# Designing a minibinder for a YopX family protein

The target is a YopX family protein from Paenibacillus oleatilyticus.

Target sequence: MRDYKFRGRRVDNNEWVYGNVLQTGYGTYIIPYQEYAGRLPQIKVHPETVGQYTGLRDSKRTKEYPNGQEIYGGDIFPPGTRTRGEVQIVCYDLELAKYKSVPLSLYNSNAGDGGWTGYSLNPYSEVIGNVWEHPHLLEEAKSQ

Starting binder sequence: SAEEAMNAIYKKLAKDFDPEEILKFFQIIKKSPLFDDYLDMLMKQIRRGKSPEKIMKSLSLAAEAAAQ

All structures and changes in binding described here are computed, not measured.

## Trial 1

What happens when the starting binder, our first template, takes Asp37 to Asn and Lys44 to His?

Prediction: Computed binding goes down, with no reliable binding pose. In the template, helix 3's Asp37 hydrogen-bonds to target Tyr119, and Lys44 forms a salt bridge with target Glu95. Shorter, mostly neutral histidine probably cannot keep that bridge, though either mutation could be responsible.

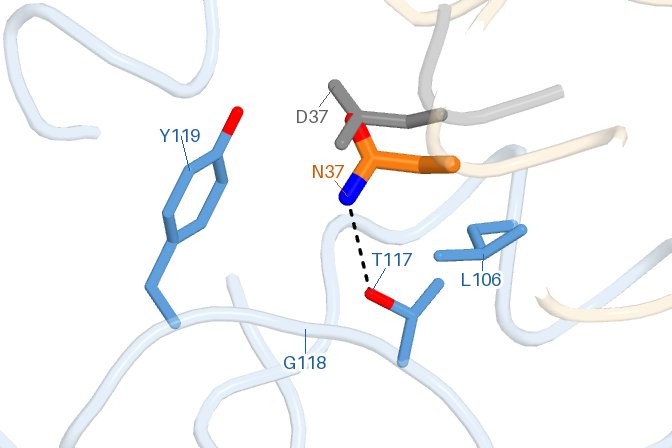
Asp37 to Asn near target Leu106, Thr117 and Tyr119, with the old side chain gray, the new one orange and target residues blue. Here and below, any dashes link polar atoms that lie close in one sampled model; some don't hold up in repeat predictions, and the text doesn't count them.

## Trial 2

How does Arg48 to Glu, in helix 3, affect binding?

Prediction: It is expected to reduce affinity, and the pose becomes uncertain. The arginine pairs with target Glu95 and hydrogen-bonds to target Asp113's backbone. Glutamate would likely be repelled by these acidic neighbors.

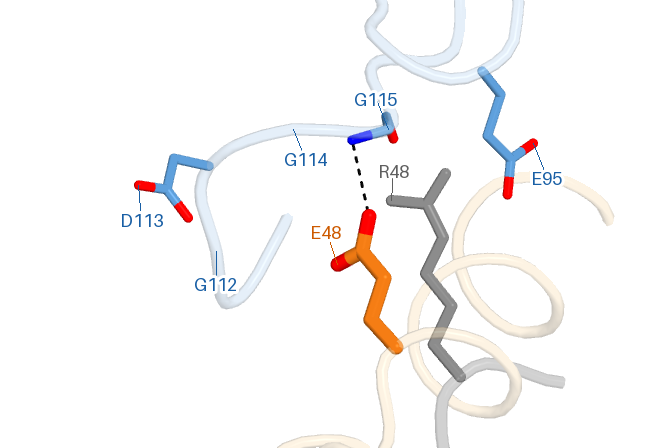
Arg48 to Glu near target Glu95 and Asp113.

## Trial 3

What do Leu34 to Ala and Met41 to Phe do together?

Prediction: The pair is predicted to be very damaging, leaving no dependable pose. Loop residue Leu34 only grazes the target, while Met41 rests against target Leu106, Ser109 and Asn110. A rigid ring may not fit where flexible methionine does, but the effects cannot be separated.

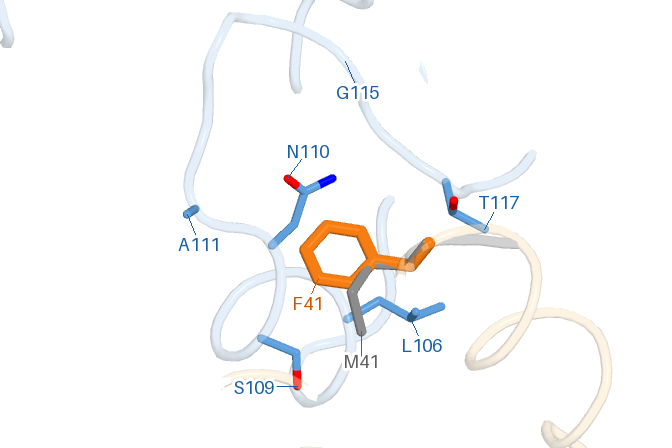
Met41 to Phe, overlaid on the template's pose, near target Leu106, Ser109 and Asn110.

## Trial 4

What about Leu34 to Phe with Lys44 to Gln?

Prediction: Predicted binding is reduced, and the binder cannot be placed reliably. Neutral glutamine gives up the salt bridge to target Glu95, a plausible cost, although the added bulk near target Pro103 may also matter.

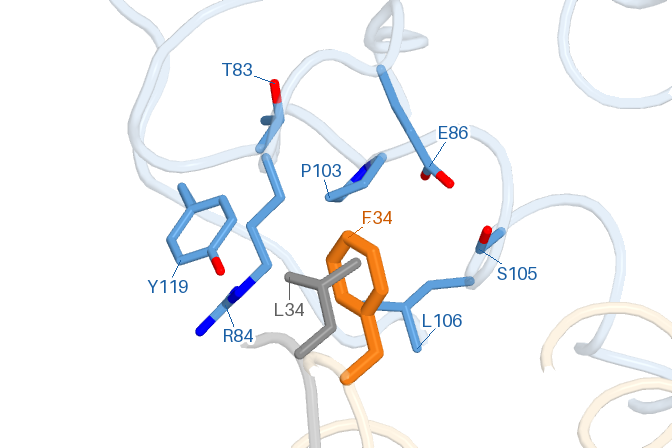
Leu34 to Phe near target Pro103, Ser105 and Tyr119.

## Trial 5

How does the binder fare with Asp16 to Lys and Tyr38 to Phe?

Prediction: This variant is expected to be a stronger binder and becomes the template. In helix 3, Phe38 loses tyrosine's hydrogen bond to target Ser105 but still packs against Ser105 and Leu106, suggesting that the hydroxyl is dispensable. Binder Lys44 gains a salt bridge to target Asp93 and packing against Glu95 and Trp116. Loop position 16 makes no lasting contact either way, though its contribution cannot be excluded.

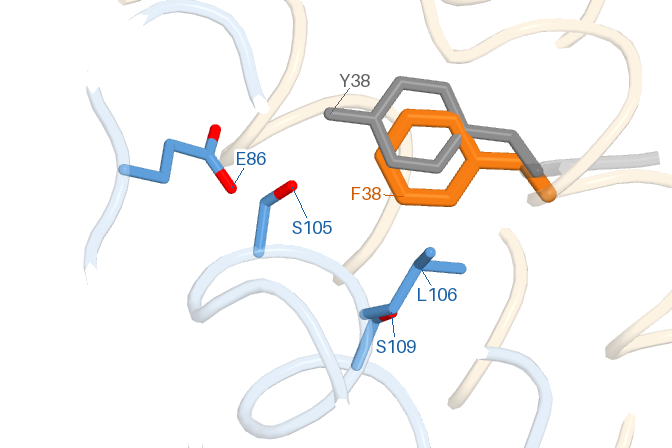
Tyr38 to Phe near target Ser105 and Leu106.

## Trial 6

What follows from Leu61 to Met, in helix 4?

Prediction: Computed binding goes down. Both side chains lie against target Ser109, so the contacts do not explain the drop.

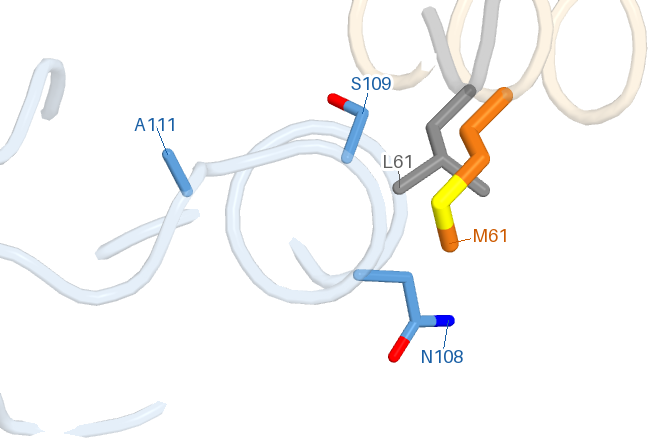
Leu61 to Met near target Ser109.

## Trial 7

How does Gln45 to Glu, in helix 3, turn out?

Prediction: It is expected to reduce affinity sharply, with no trustworthy pose. The glutamine donates a hydrogen bond to target Asn110's backbone and touches target Asp113. Glutamate cannot donate that bond and probably repels the aspartate.

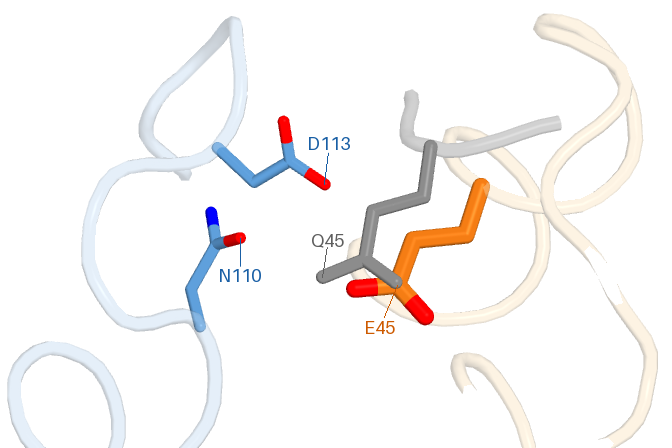
Gln45 to Glu near target Asn110 and Asp113.

## Trial 8

What is the effect of Leu61 to Lys?

Prediction: A weaker binder is expected. Lysine still touches target Ser109, but binder Arg48 loses its salt bridge to target Asp113, and binder Ser58 its hydrogen bond to target Asn110's backbone. Replacing leucine may subtly shift how the helices sit.

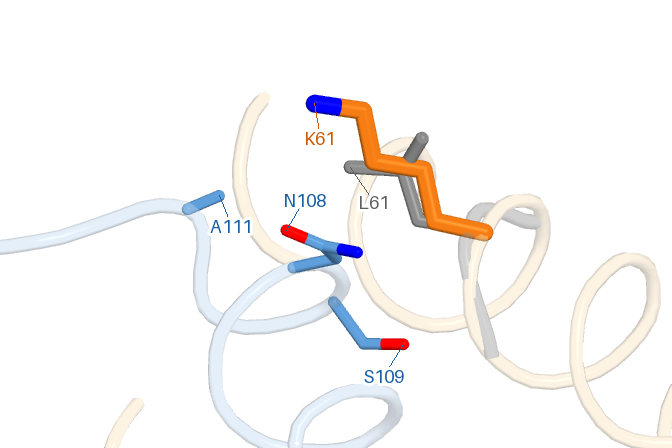
Leu61 to Lys near target Asn108 and Ser109.

## Trial 9

What comes of Ser1 to Gly with Phe25 to Lys?

Prediction: The pair is predicted to be tolerated, with binding about unchanged, and the template is kept. Neither the chain's tip nor this helix 2 position steadily touches the target. Binder Ser58 again loses its bond to target Asn110, so that bond alone seems dispensable.

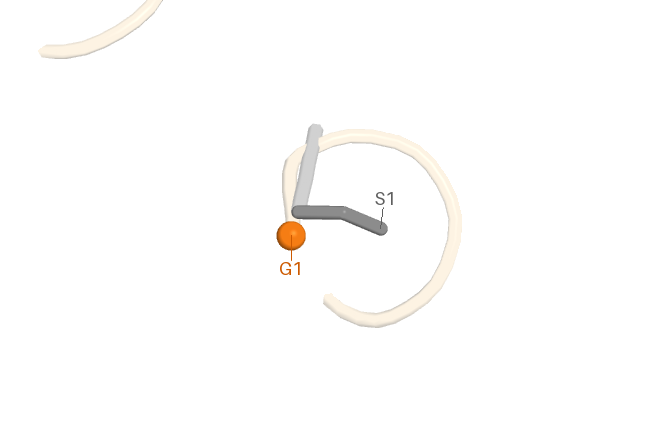
Ser1 to Gly, with no target residue close enough to draw.

## Trial 10

What results from Asp37 to Trp and Ala62 to Tyr?

Prediction: Computed binding falls steeply, and no convincing pose remains. Asp37 fits against target Leu106 and Thr117, while Ala62, in helix 4, just brushes target Ser109. Either large ring could crowd the interface.

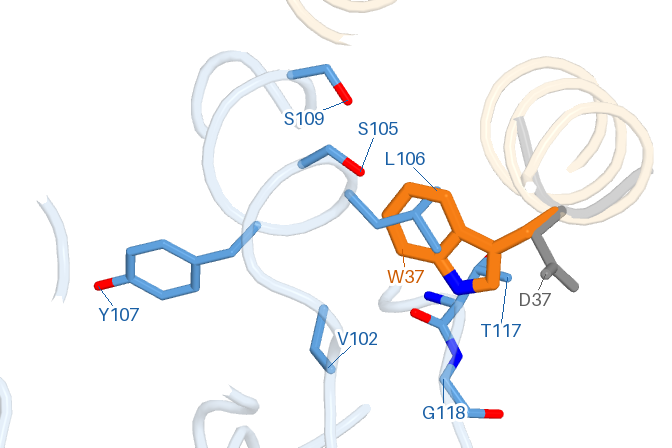
Asp37 to Trp, overlaid on the template's pose, near target Leu106 and Thr117.

## Trial 11

How do Arg47 to Lys and Leu61 to Glu affect the complex?

Prediction: Predicted binding is greatly reduced. Lysine fails to keep Arg47's salt bridge from helix 3 to target Glu95, and Glu61 only skims target Asn108 and Ser109. Binder Lys44 also loses its bridge to target Asp93 and its packing on Glu95 and Trp116. Both mutations may contribute.

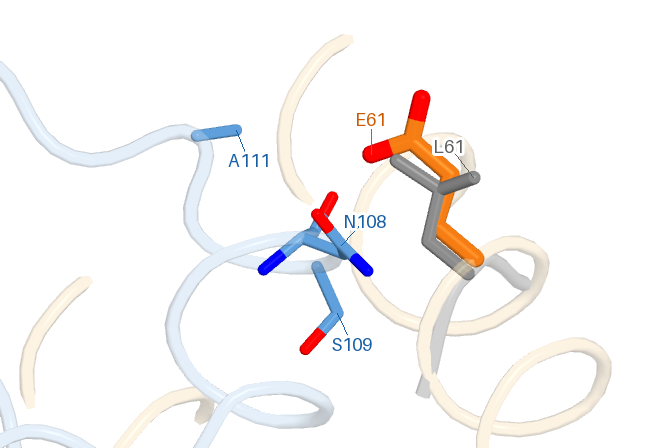
Leu61 to Glu near target Asn108 and Ser109.

## Trial 12

What happens with Phe38 to Gln and Ser58 to Thr?

Prediction: A much weaker binder is expected, without a reliable pose. Glutamine removes the ring covering target Ser105 and Leu106. Threonine adds a methyl where Ser58, in helix 4, hydrogen-bonds to the backbone of target Ser109 and Asn110. Lost packing, crowding or both could be the cause.

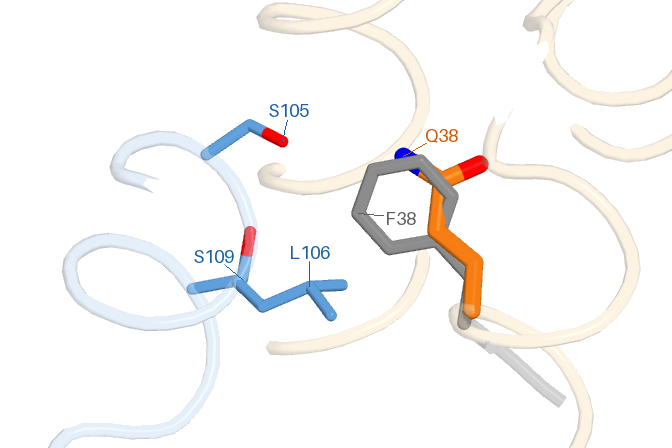
Phe38 to Gln near target Ser105 and Leu106.

## Trial 13

How does Arg48 to Lys compare with the template?

Prediction: It is predicted to be damaging. The salt bridge moves from target Asp113 to Glu95. Binder Lys44 gains a hydrogen bond to target Trp116's backbone, but binder Asp40 and Met41 lose contacts with target Thr117 and Leu106. Arginine's reach and shape seem to matter as well as its charge.

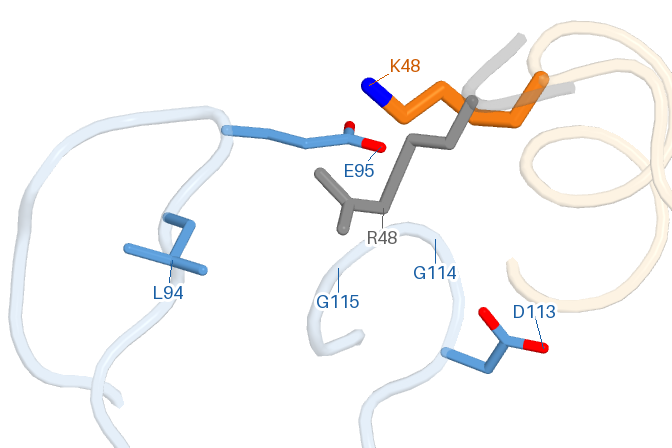
Arg48 to Lys near target Glu95, Asp113 and Gly114.

## Trial 14

What does Ser58 to Gly do?

Prediction: Computed binding goes down sharply. The serine's bonds to the backbone of target Ser109 and Asn110 give way to faint contact with Ser109 and Ala111, and binder Gln45 loses its bond to Asn110's backbone. The small hydroxyl probably anchors this loop, and glycine may also loosen the binder's helix.

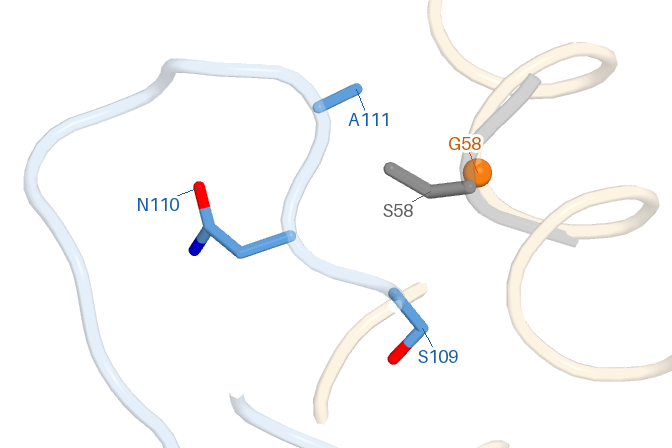
Ser58 to Gly near target Ser109, Asn110 and Ala111.

## Trial 15

What is the outcome of Lys44 to Leu?

Prediction: The mutation is predicted to be highly damaging. Leucine touches target Glu95 and Gly115 but forfeits the salt bridges to Asp93 and Glu95, and binder Asp40 lets go of target Thr117. Binder Arg48 picks up Glu95, apparently without compensating. With the histidine and glutamine variants, this suggests that position 44 needs a positive charge.

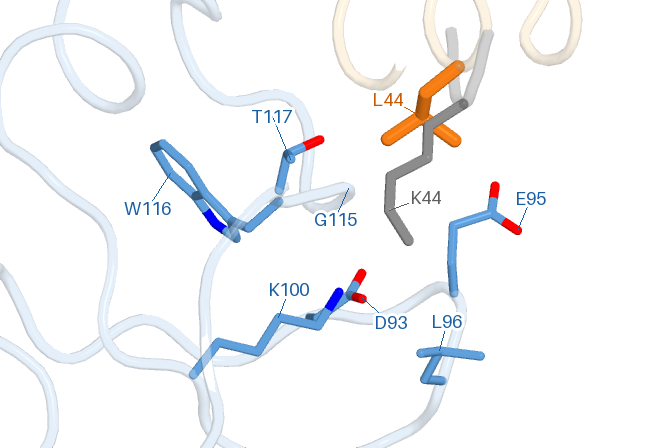
Lys44 to Leu near target Asp93, Glu95 and Gly115.

## Trial 16

What about Lys50 to Ile, in the loop after helix 3?

Prediction: Predicted binding is improved, and this becomes the template. Isoleucine gives up a salt bridge to target Asp113 and only lightly touches Gly112. Binder Gln45 switches from target Asn110's backbone to its side chain and packs against Gly112. Binder Lys44 loses its bridge to target Glu95 and trades packing on Trp116 for a backbone hydrogen bond. The gain may come from this resettling, though the contacts give no clear cause.

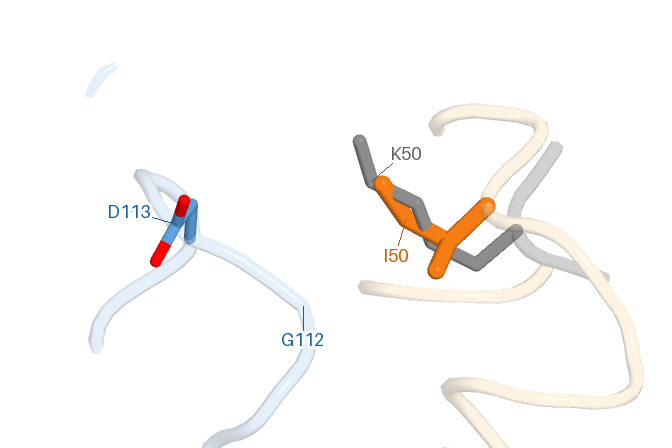
Lys50 to Ile near target Gly112 and Asp113.

## Trial 17

How does Leu61 to Ile fare?

Prediction: It is expected to reduce affinity. Contact with target Ser109 persists, but binder Lys57 no longer rests on target Ala111. Since methionine and lysine also fall short, leucine's particular shape seems to suit this spot.

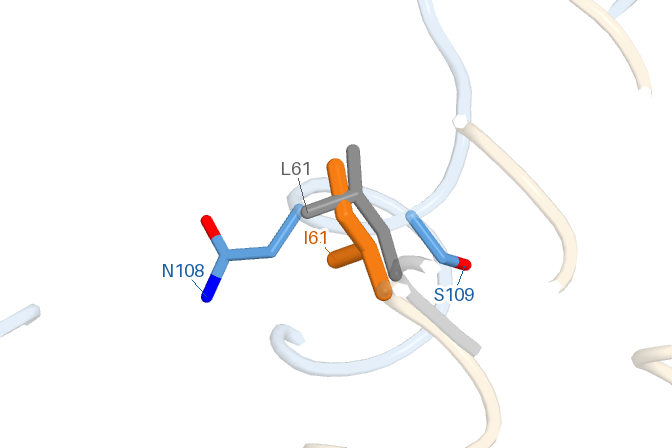
Leu61 to Ile near target Asn108 and Ser109.

## Trial 18

What changes with Asp37 to Leu?

Prediction: The mutation is predicted to be advantageous and is carried forward. Leucine gives up the hydrogen bond to target Tyr119 and packs against Pro103, Leu106, Gly118 and Tyr119. Binder Leu34 now also rests on target Pro103 and Leu106. This patch appears to prefer a medium-sized nonpolar side chain, consistent with the earlier declines of the variants carrying polar asparagine or bulky tryptophan.

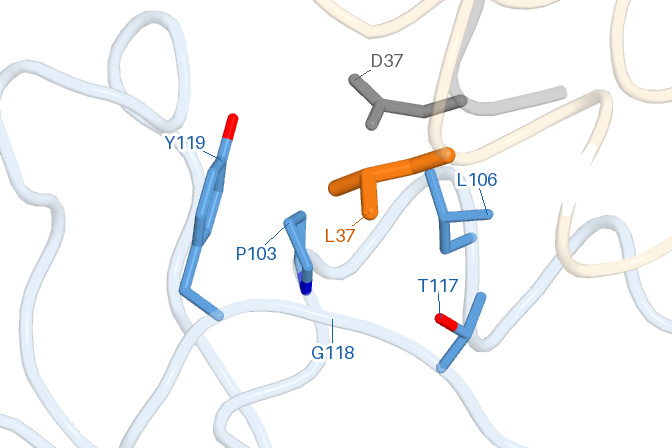
Asp37 to Leu near target Pro103, Leu106, Gly118 and Tyr119.

## What the target wants

The best design carries Asp16 to Lys, Asp37 to Leu, Tyr38 to Phe and Lys50 to Ile. It is predicted to bind far better than the starting binder, with a confidently modelled interface.

Final binder sequence: SAEEAMNAIYKKLAKKFDPEEILKFFQIIKKSPLFDLFLDMLMKQIRRGISPEKIMKSLSLAAEAAAQ

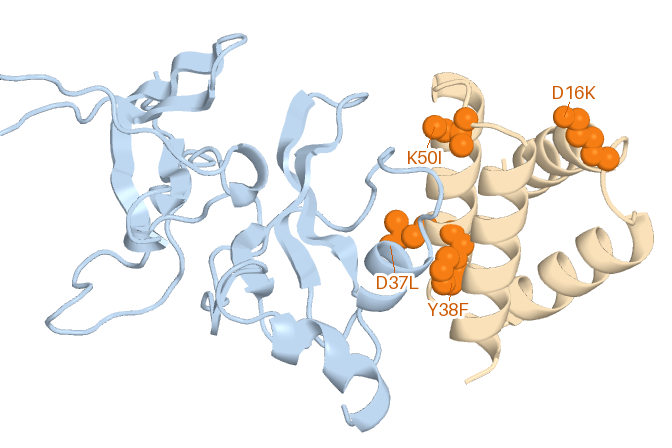
The final complex, with the target pale blue, the binder pale orange and the mutated side chains as orange spheres.

The predictions favor a nonpolar cluster of binder Leu34, Leu37, Phe38 and Met41 around target Leu106, with Leu61 against target Ser109. They favor long, positive side chains along the target's acidic stretch: binder Lys44 at Asp93, Arg47 at Glu95 and Arg48 at Asp113's backbone. Binder position 50 does better with isoleucine than lysine.

Hydrogen bonds complete the modelled interface, from binder Asp40 to target Thr117, Gln45 to target Asn110, and Ser58 to the backbone of target Ser109 and Ala111.

The predictions argue against acidic residues at binder positions 45 and 48, losing the charge at 44, shortening Arg48, removing Ser58's hydroxyl or replacing Leu61. New aromatic rings at 34, 37, 41 and 62 also look unfavorable, although each was tried only alongside another mutation.